# Minibinder mutations against a Prevotellaceae HU domain-containing protein

The target was an HU domain-containing protein from Prevotellaceae.

Target sequence: MAIFIQLYQSERNGTTKGKWYGRTKIVGTKTLKDIAERIQRNASMKRSDVWAVLTEVPEVLSEMLCDGYRVKIDGFGAFKISVSTSPAKTAKDFDMDKNIKSSRILFQPETEKDGSHGTRSRVLARKLDFKNVETMTKTKKKK

Starting binder: SDDDESYRDMARDVLDEMRRSGGDDRDEVRDRAMARLRARMLRVLREEGSSSDDDDGWYDASGSPAWQYALANIALRLLS

All structures and binding effects here are model predictions, and none was measured experimentally.

## A70->E/L71->R

The A70->E/L71->R mutant was predicted to bind far worse than the starting design. In binder helix 3, A70 had rested against the target's F76 and F79, and L71 against its P58. The mutant could not be placed reliably, probably because charged groups are costly to bury against such nonpolar surfaces.

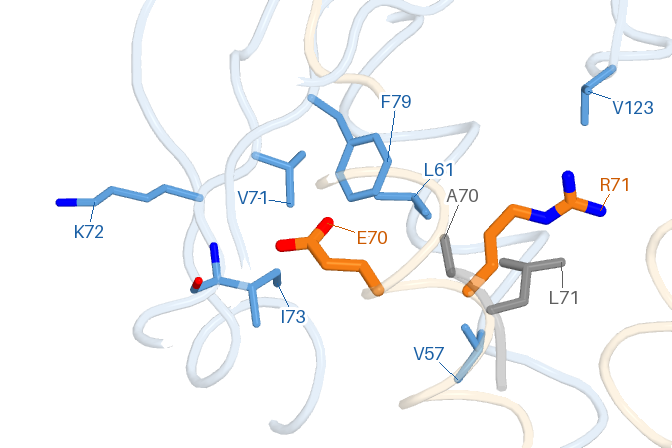
A70->E/L71->R overlaid on the earlier pose near target L61, I73 and F79, with old side chains gray, new ones orange and target residues blue. These views use one predicted model apiece and draw its polar contacts as dashes; only those that persist from model to model count as bonds in the text.

## A35->R/S62->V

Predicted binding was much weaker with A35->R/S62->V. Position 35, in binder helix 2, made no consistent contact either way. Loop residue S62 had hydrogen-bonded to the backbone of target I105; valine instead lay along target R120 through V123, and binder I74 lost target F76. Losing the serine hydroxyl was a plausible cause, though the arginine could have contributed.

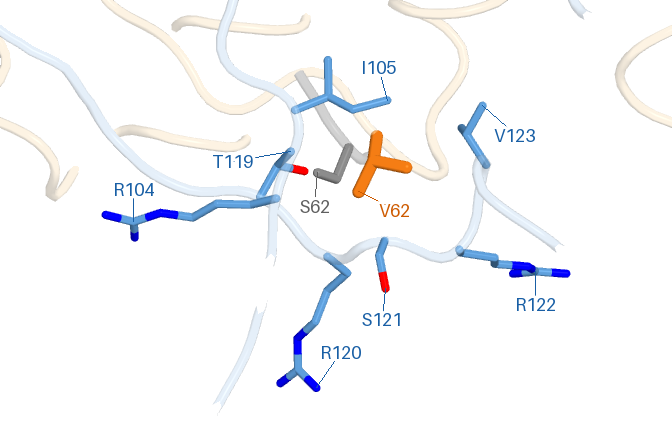
S62->V beside target I105 and R120 through V123.

## G49->A/I74->L

G49->A/I74->L was predicted to bind worse. The binder's loop glycine had only grazed target H117, and alanine made no lasting contact. In helix 3, I74 had touched target V57, I73, F76 and F79, whereas leucine reached neither phenylalanine. Since the two side chains are similarly hydrophobic, this suggested that shape mattered here.

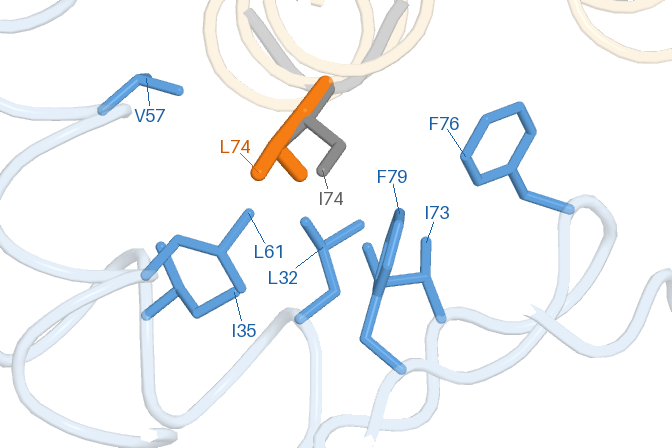
I74->L among target V57, I73, F76 and F79.

## S64->K/I74->S

With S64->K/I74->S, predicted binding fell sharply, and no dependable complex emerged. Binder S64, in helix 3, had made no regular contact, so position 74 was the likelier cause. A small, polar serine would leave the hydrophobic pocket around isoleucine largely unfilled.

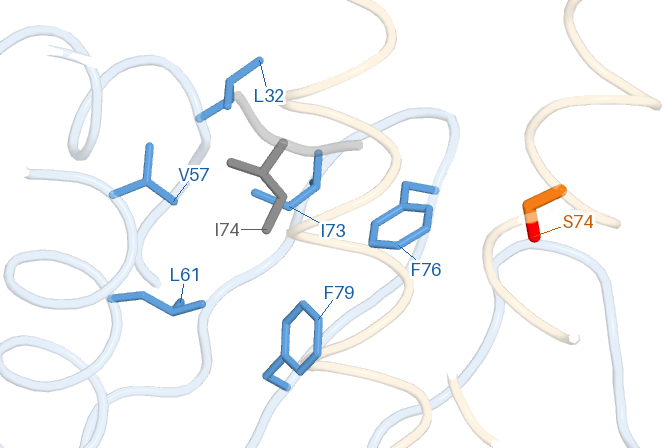
I74->S superimposed on the earlier pose, with target V57, I73, F76 and F79.

## Y7->E/L42->Y

The Y7->E/L42->Y mutant was also predicted to bind far worse, and its placement was uncertain. Y7, in binder helix 1, had leaned on target L54 and P58 while hydrogen-bonding to the L54 backbone. L42, in helix 2, had met target P109. Glutamate may have been a poor substitute for the ring, or tyrosine too bulky beside the proline.

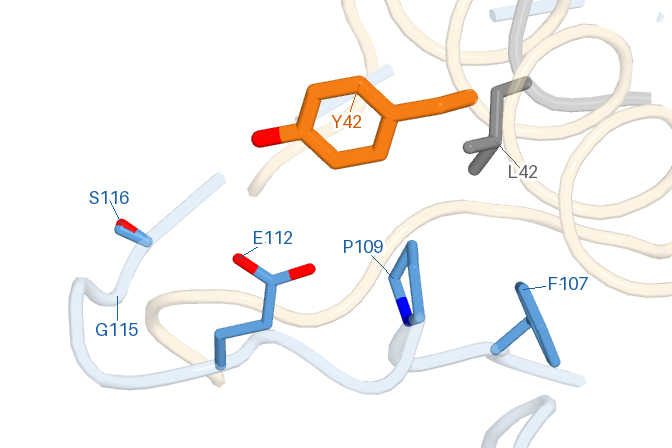
L42->Y near target F107, P109 and E112.

## S62->L/R77->F

S62->L/R77->F gave much weaker predicted binding, with no trustworthy binding mode. Binder S62 had hydrogen-bonded to the target backbone at I105, and R77, in helix 3, at D74 and G75. Neither new side chain can form such bonds, so the mutant presumably lost polar anchors at separate sites.

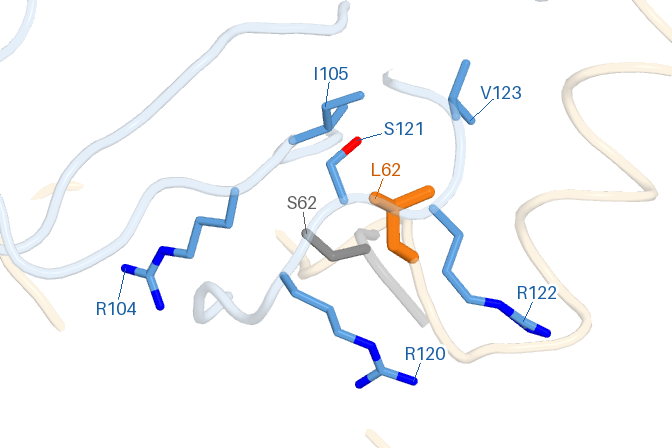
S62->L next to target R104, I105 and S121.

## R12->L/S80->Q

The R12->L/S80->Q mutant was predicted to bind better and became the running best, with both mutations carried forward. In binder helix 1, R12 had only brushed target L54, while leucine settled against it. The terminal residue made no consistent contact as serine or glutamine, and binder Y59 gained contact with target S116. The leucine pairing was the more evident explanation, although neither mutation was tried alone.

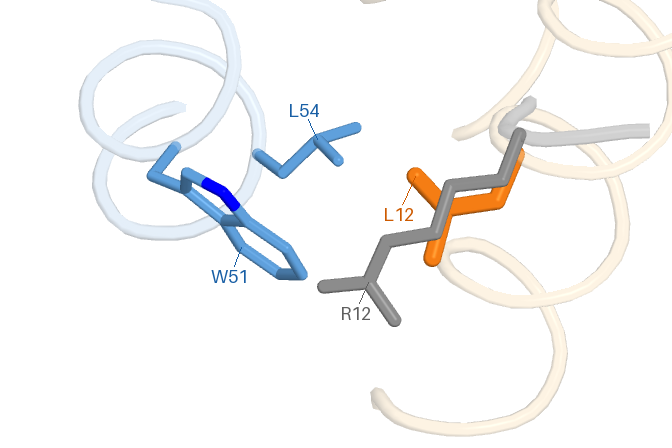
R12->L facing target W51 and L54.

## S52->D/L78->K

Against the new running best, S52->D/L78->K was predicted to bind far worse and could not be positioned with confidence. Binder loop residue S52 had no regular partner, but L78, in helix 3, had nestled among target L32, A36 and V53. Lysine would bring a charge into that hydrophobic site, which probably explained the loss.

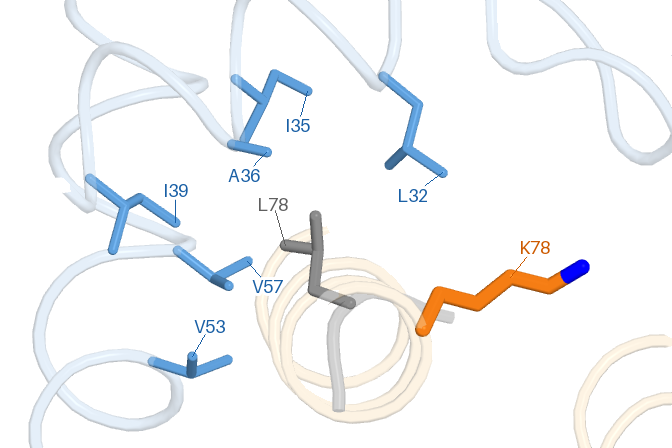
L78->K overlaid on the earlier pose, among target L32, A36 and V53.

## A11->Y/S51->A

Predicted binding was about unchanged by A11->Y/S51->A, so neither mutation was kept. Binder A11, in helix 1, had scarcely reached target L54; tyrosine covered V50, V53 and L54. Loop residue S51 had skimmed target H117, while alanine used its backbone to hydrogen-bond with S116 and H117. However, binder L78 lost target V53 and binder L79 lost target V50, so gains and losses may have cancelled.

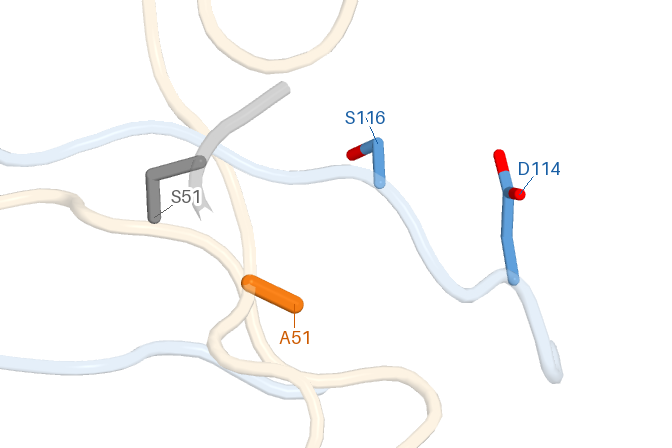
S51->A near target D114 and S116, with the old binder laid onto the new pose.

## D53->E/A70->E

D53->E/A70->E was predicted to bind much worse, and the complex was again poorly defined. The conservative change at binder loop position 53 affected a residue with no stable contact. Glutamate at 70 had now appeared in two badly weakened mutants, strengthening the inference that the space beside target F76 and F79 could not accommodate it.

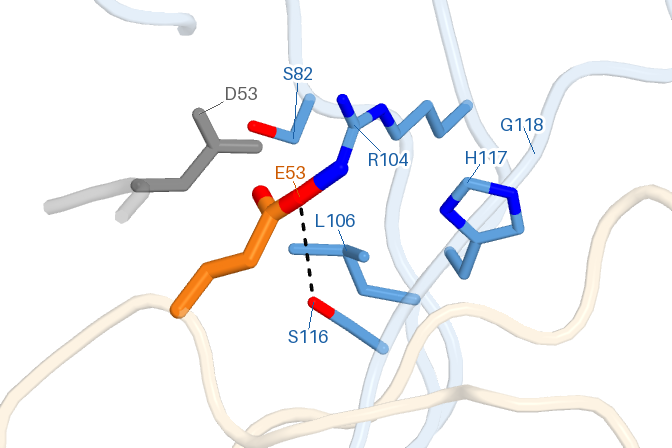
D53->E near target R104, L106 and H117.

## S51->N/A70->F

For S51->N/A70->F, predicted binding was far weaker. Binder N51 lost serine's faint contact with target H117. F70 added target L61 and I73 to alanine's partners, but binder I74 lost target F76 and F79, and binder R77 lost its bond to target G75. Despite new hydrogen bonds elsewhere, the ring seemed to crowd its neighbors out of position.

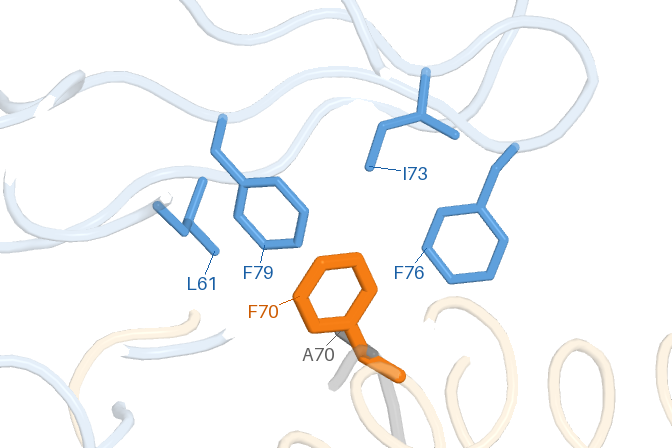
A70->F among target L61, I73, F76 and F79.

## R8->V/D53->T

The R8->V/D53->T mutant was predicted to bind about as well as the running best and was not retained. In binder helix 1, R8 had lain against target W51 and L54, while valine kept only W51. Threonine at 53 gained a marginal contact with target H117. Neither original charge appeared essential.

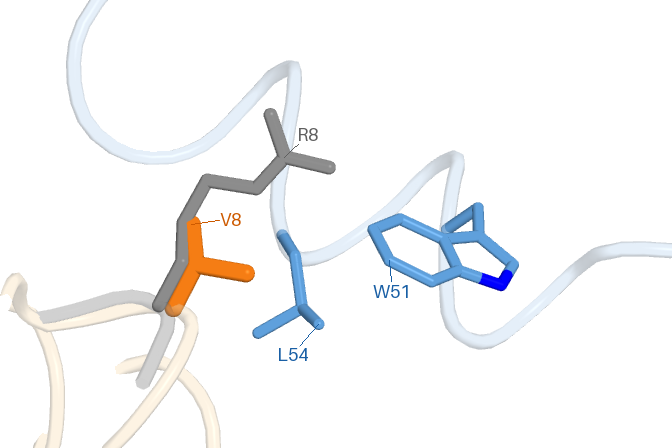
R8->V beside target W51 and L54.

## S62->D/I74->L

S62->D/I74->L weakened predicted binding greatly. Binder D62 touched target R104 and formed a backbone hydrogen bond with target S121, but lacked serine's bond to I105. Binder L74 again missed target F76 and F79, while binder D60 lost target R104 and T119. The drop exceeded that of G49->A/I74->L, hinting that aspartate added a cost of its own.

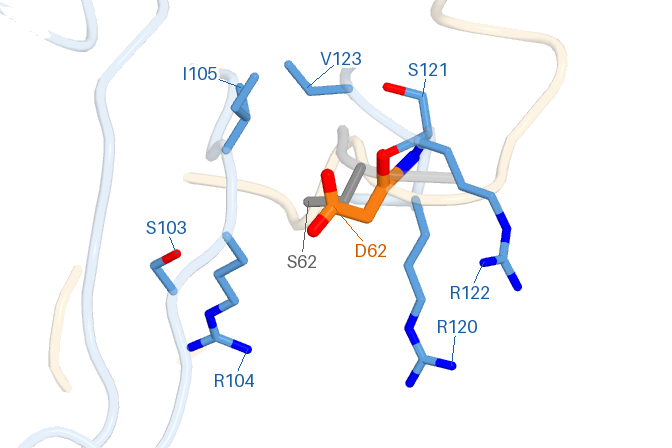
S62->D near target R104, I105 and S121.

## L45->R/Y59->F

L45->R/Y59->F was predicted to bind far worse, leaving no reliable arrangement of the chains. L45, in binder helix 2, had touched target F107. Loop residue Y59 had paired backbones with that same residue and contacted target P109 and S116. Phenylalanine could in principle preserve the pairing, making the arginine's charge the likelier problem, though the missing hydroxyl may also have mattered.

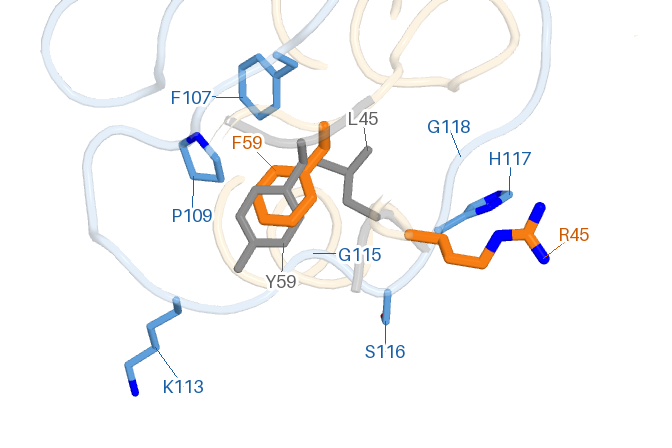
Y59->F and L45->R around target F107, P109 and S116.

## A70->V/L78->F

Predicted binding was much weaker for A70->V/L78->F. Binder V70 still touched target F76 and F79, and F78 added target I35, I39 and V57 to leucine's partners. Yet binder I74 lost target F76. One or both larger side chains may have disturbed the seating of helix 3, despite the broader hydrophobic contact.

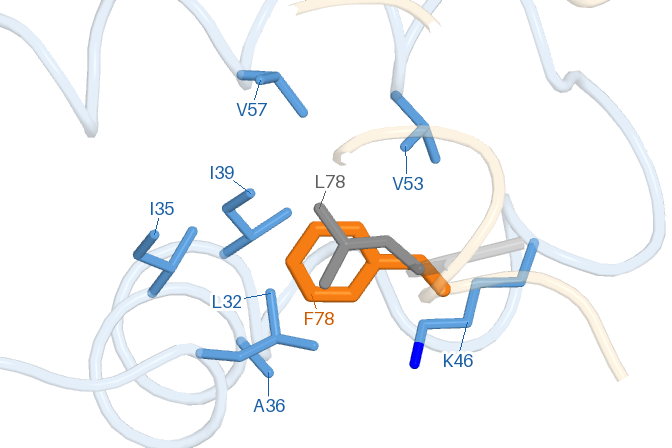
L78->F among target L32, I35, A36, I39, V53 and V57.

## A11->V/L15->A

A11->V/L15->A was predicted to bind better, and both mutations entered the running best. In binder helix 1, valine firmed up alanine's slight contact with target L54, while A15 retained leucine's contact with target V50. Binder M18 now touched target M45, and binder R19 hydrogen-bonded to its backbone, though R19 also approached the like-charged target R47. Redistributing bulk may have let the helix lie closer, but the credit belonged to the pair.

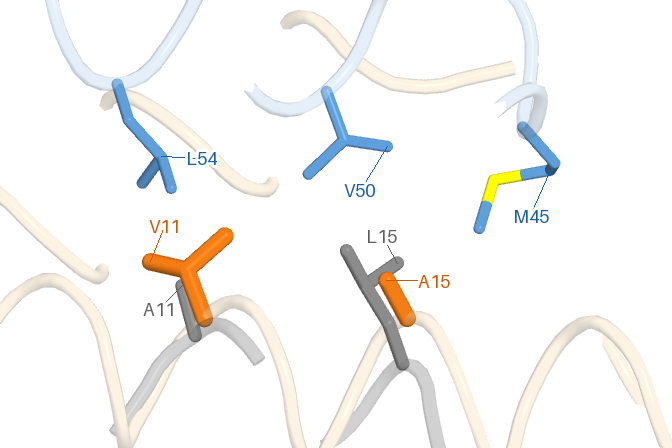
L15->A and A11->V facing target M45, V50 and L54.

## L71->F/R77->Q

The L71->F/R77->Q mutant had weaker predicted binding and was dropped. Binder F71 kept target P58 and added L61. Q77 still touched target L32 but lost arginine's contact with I73 and its bonds to the D74 and G75 backbone, perhaps because glutamine is shorter. Binder Y7 also lost target L54 and P58, possibly displaced by the new ring.

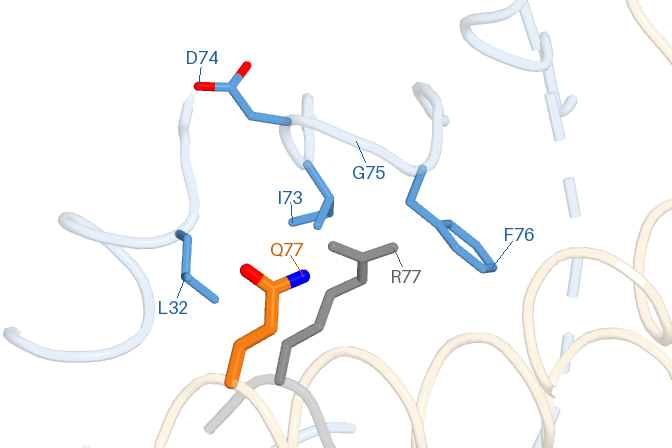
R77->Q near target L32, I73, D74 and G75.

## The resulting design

The overall best carried A11->V/R12->L/L15->A/S80->Q. It was predicted to bind far better than the starting design, with a confidently modelled interface.

Final binder: SDDDESYRDMVLDVADEMRRSGGDDRDEVRDRAMARLRARMLRVLREEGSSSDDDDGWYDASGSPAWQYALANIALRLLQ

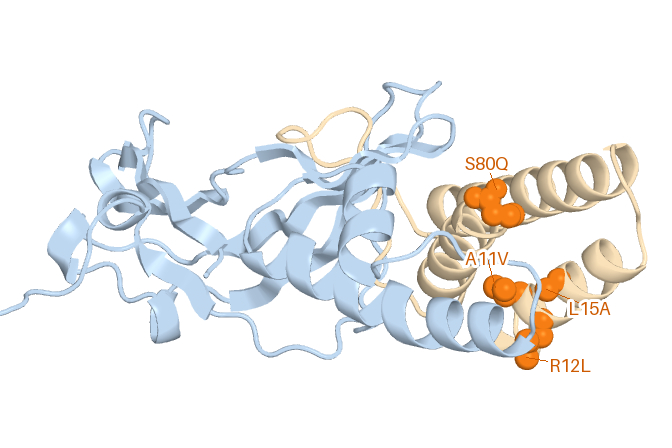
The final complex, with the target pale blue, the binder pale orange and side chains differing from the start as orange spheres.

## What the predictions favor

The predictions favored closely fitted hydrophobic side chains on binder helix 3: alanine at 70 against target F76 and F79, isoleucine at 74 in the adjoining pocket, and leucine at 71 and 78. Every mutant altering these positions was predicted to bind worse, whether it introduced charge, added bulk or changed branching. Because mutations came in pairs, individual preferences remained inferences.

Polar contacts with the target backbone were also favored, through binder S62 at target I105 and binder R77 at target D74 and G75. Binder Y59 and A61 paired backbones with the target strand at F107 and I105, while W58 spread across target A78 through K80 and L106 through Q108. Nearby, binder L42 and L45 covered target P109 and F107. W58 and A61 were never mutated, so their importance rested on modelled contacts alone.

Both predicted gains involved binder helix 1, where the favored pattern kept Y7 and placed V11, L12 and A15 along target V50, W51 and L54. Overall, the predictions favored modest nonpolar side chains on that face and argued against buried charges, lost backbone hydrogen bonds and larger residues that gain contacts at their neighbors' expense.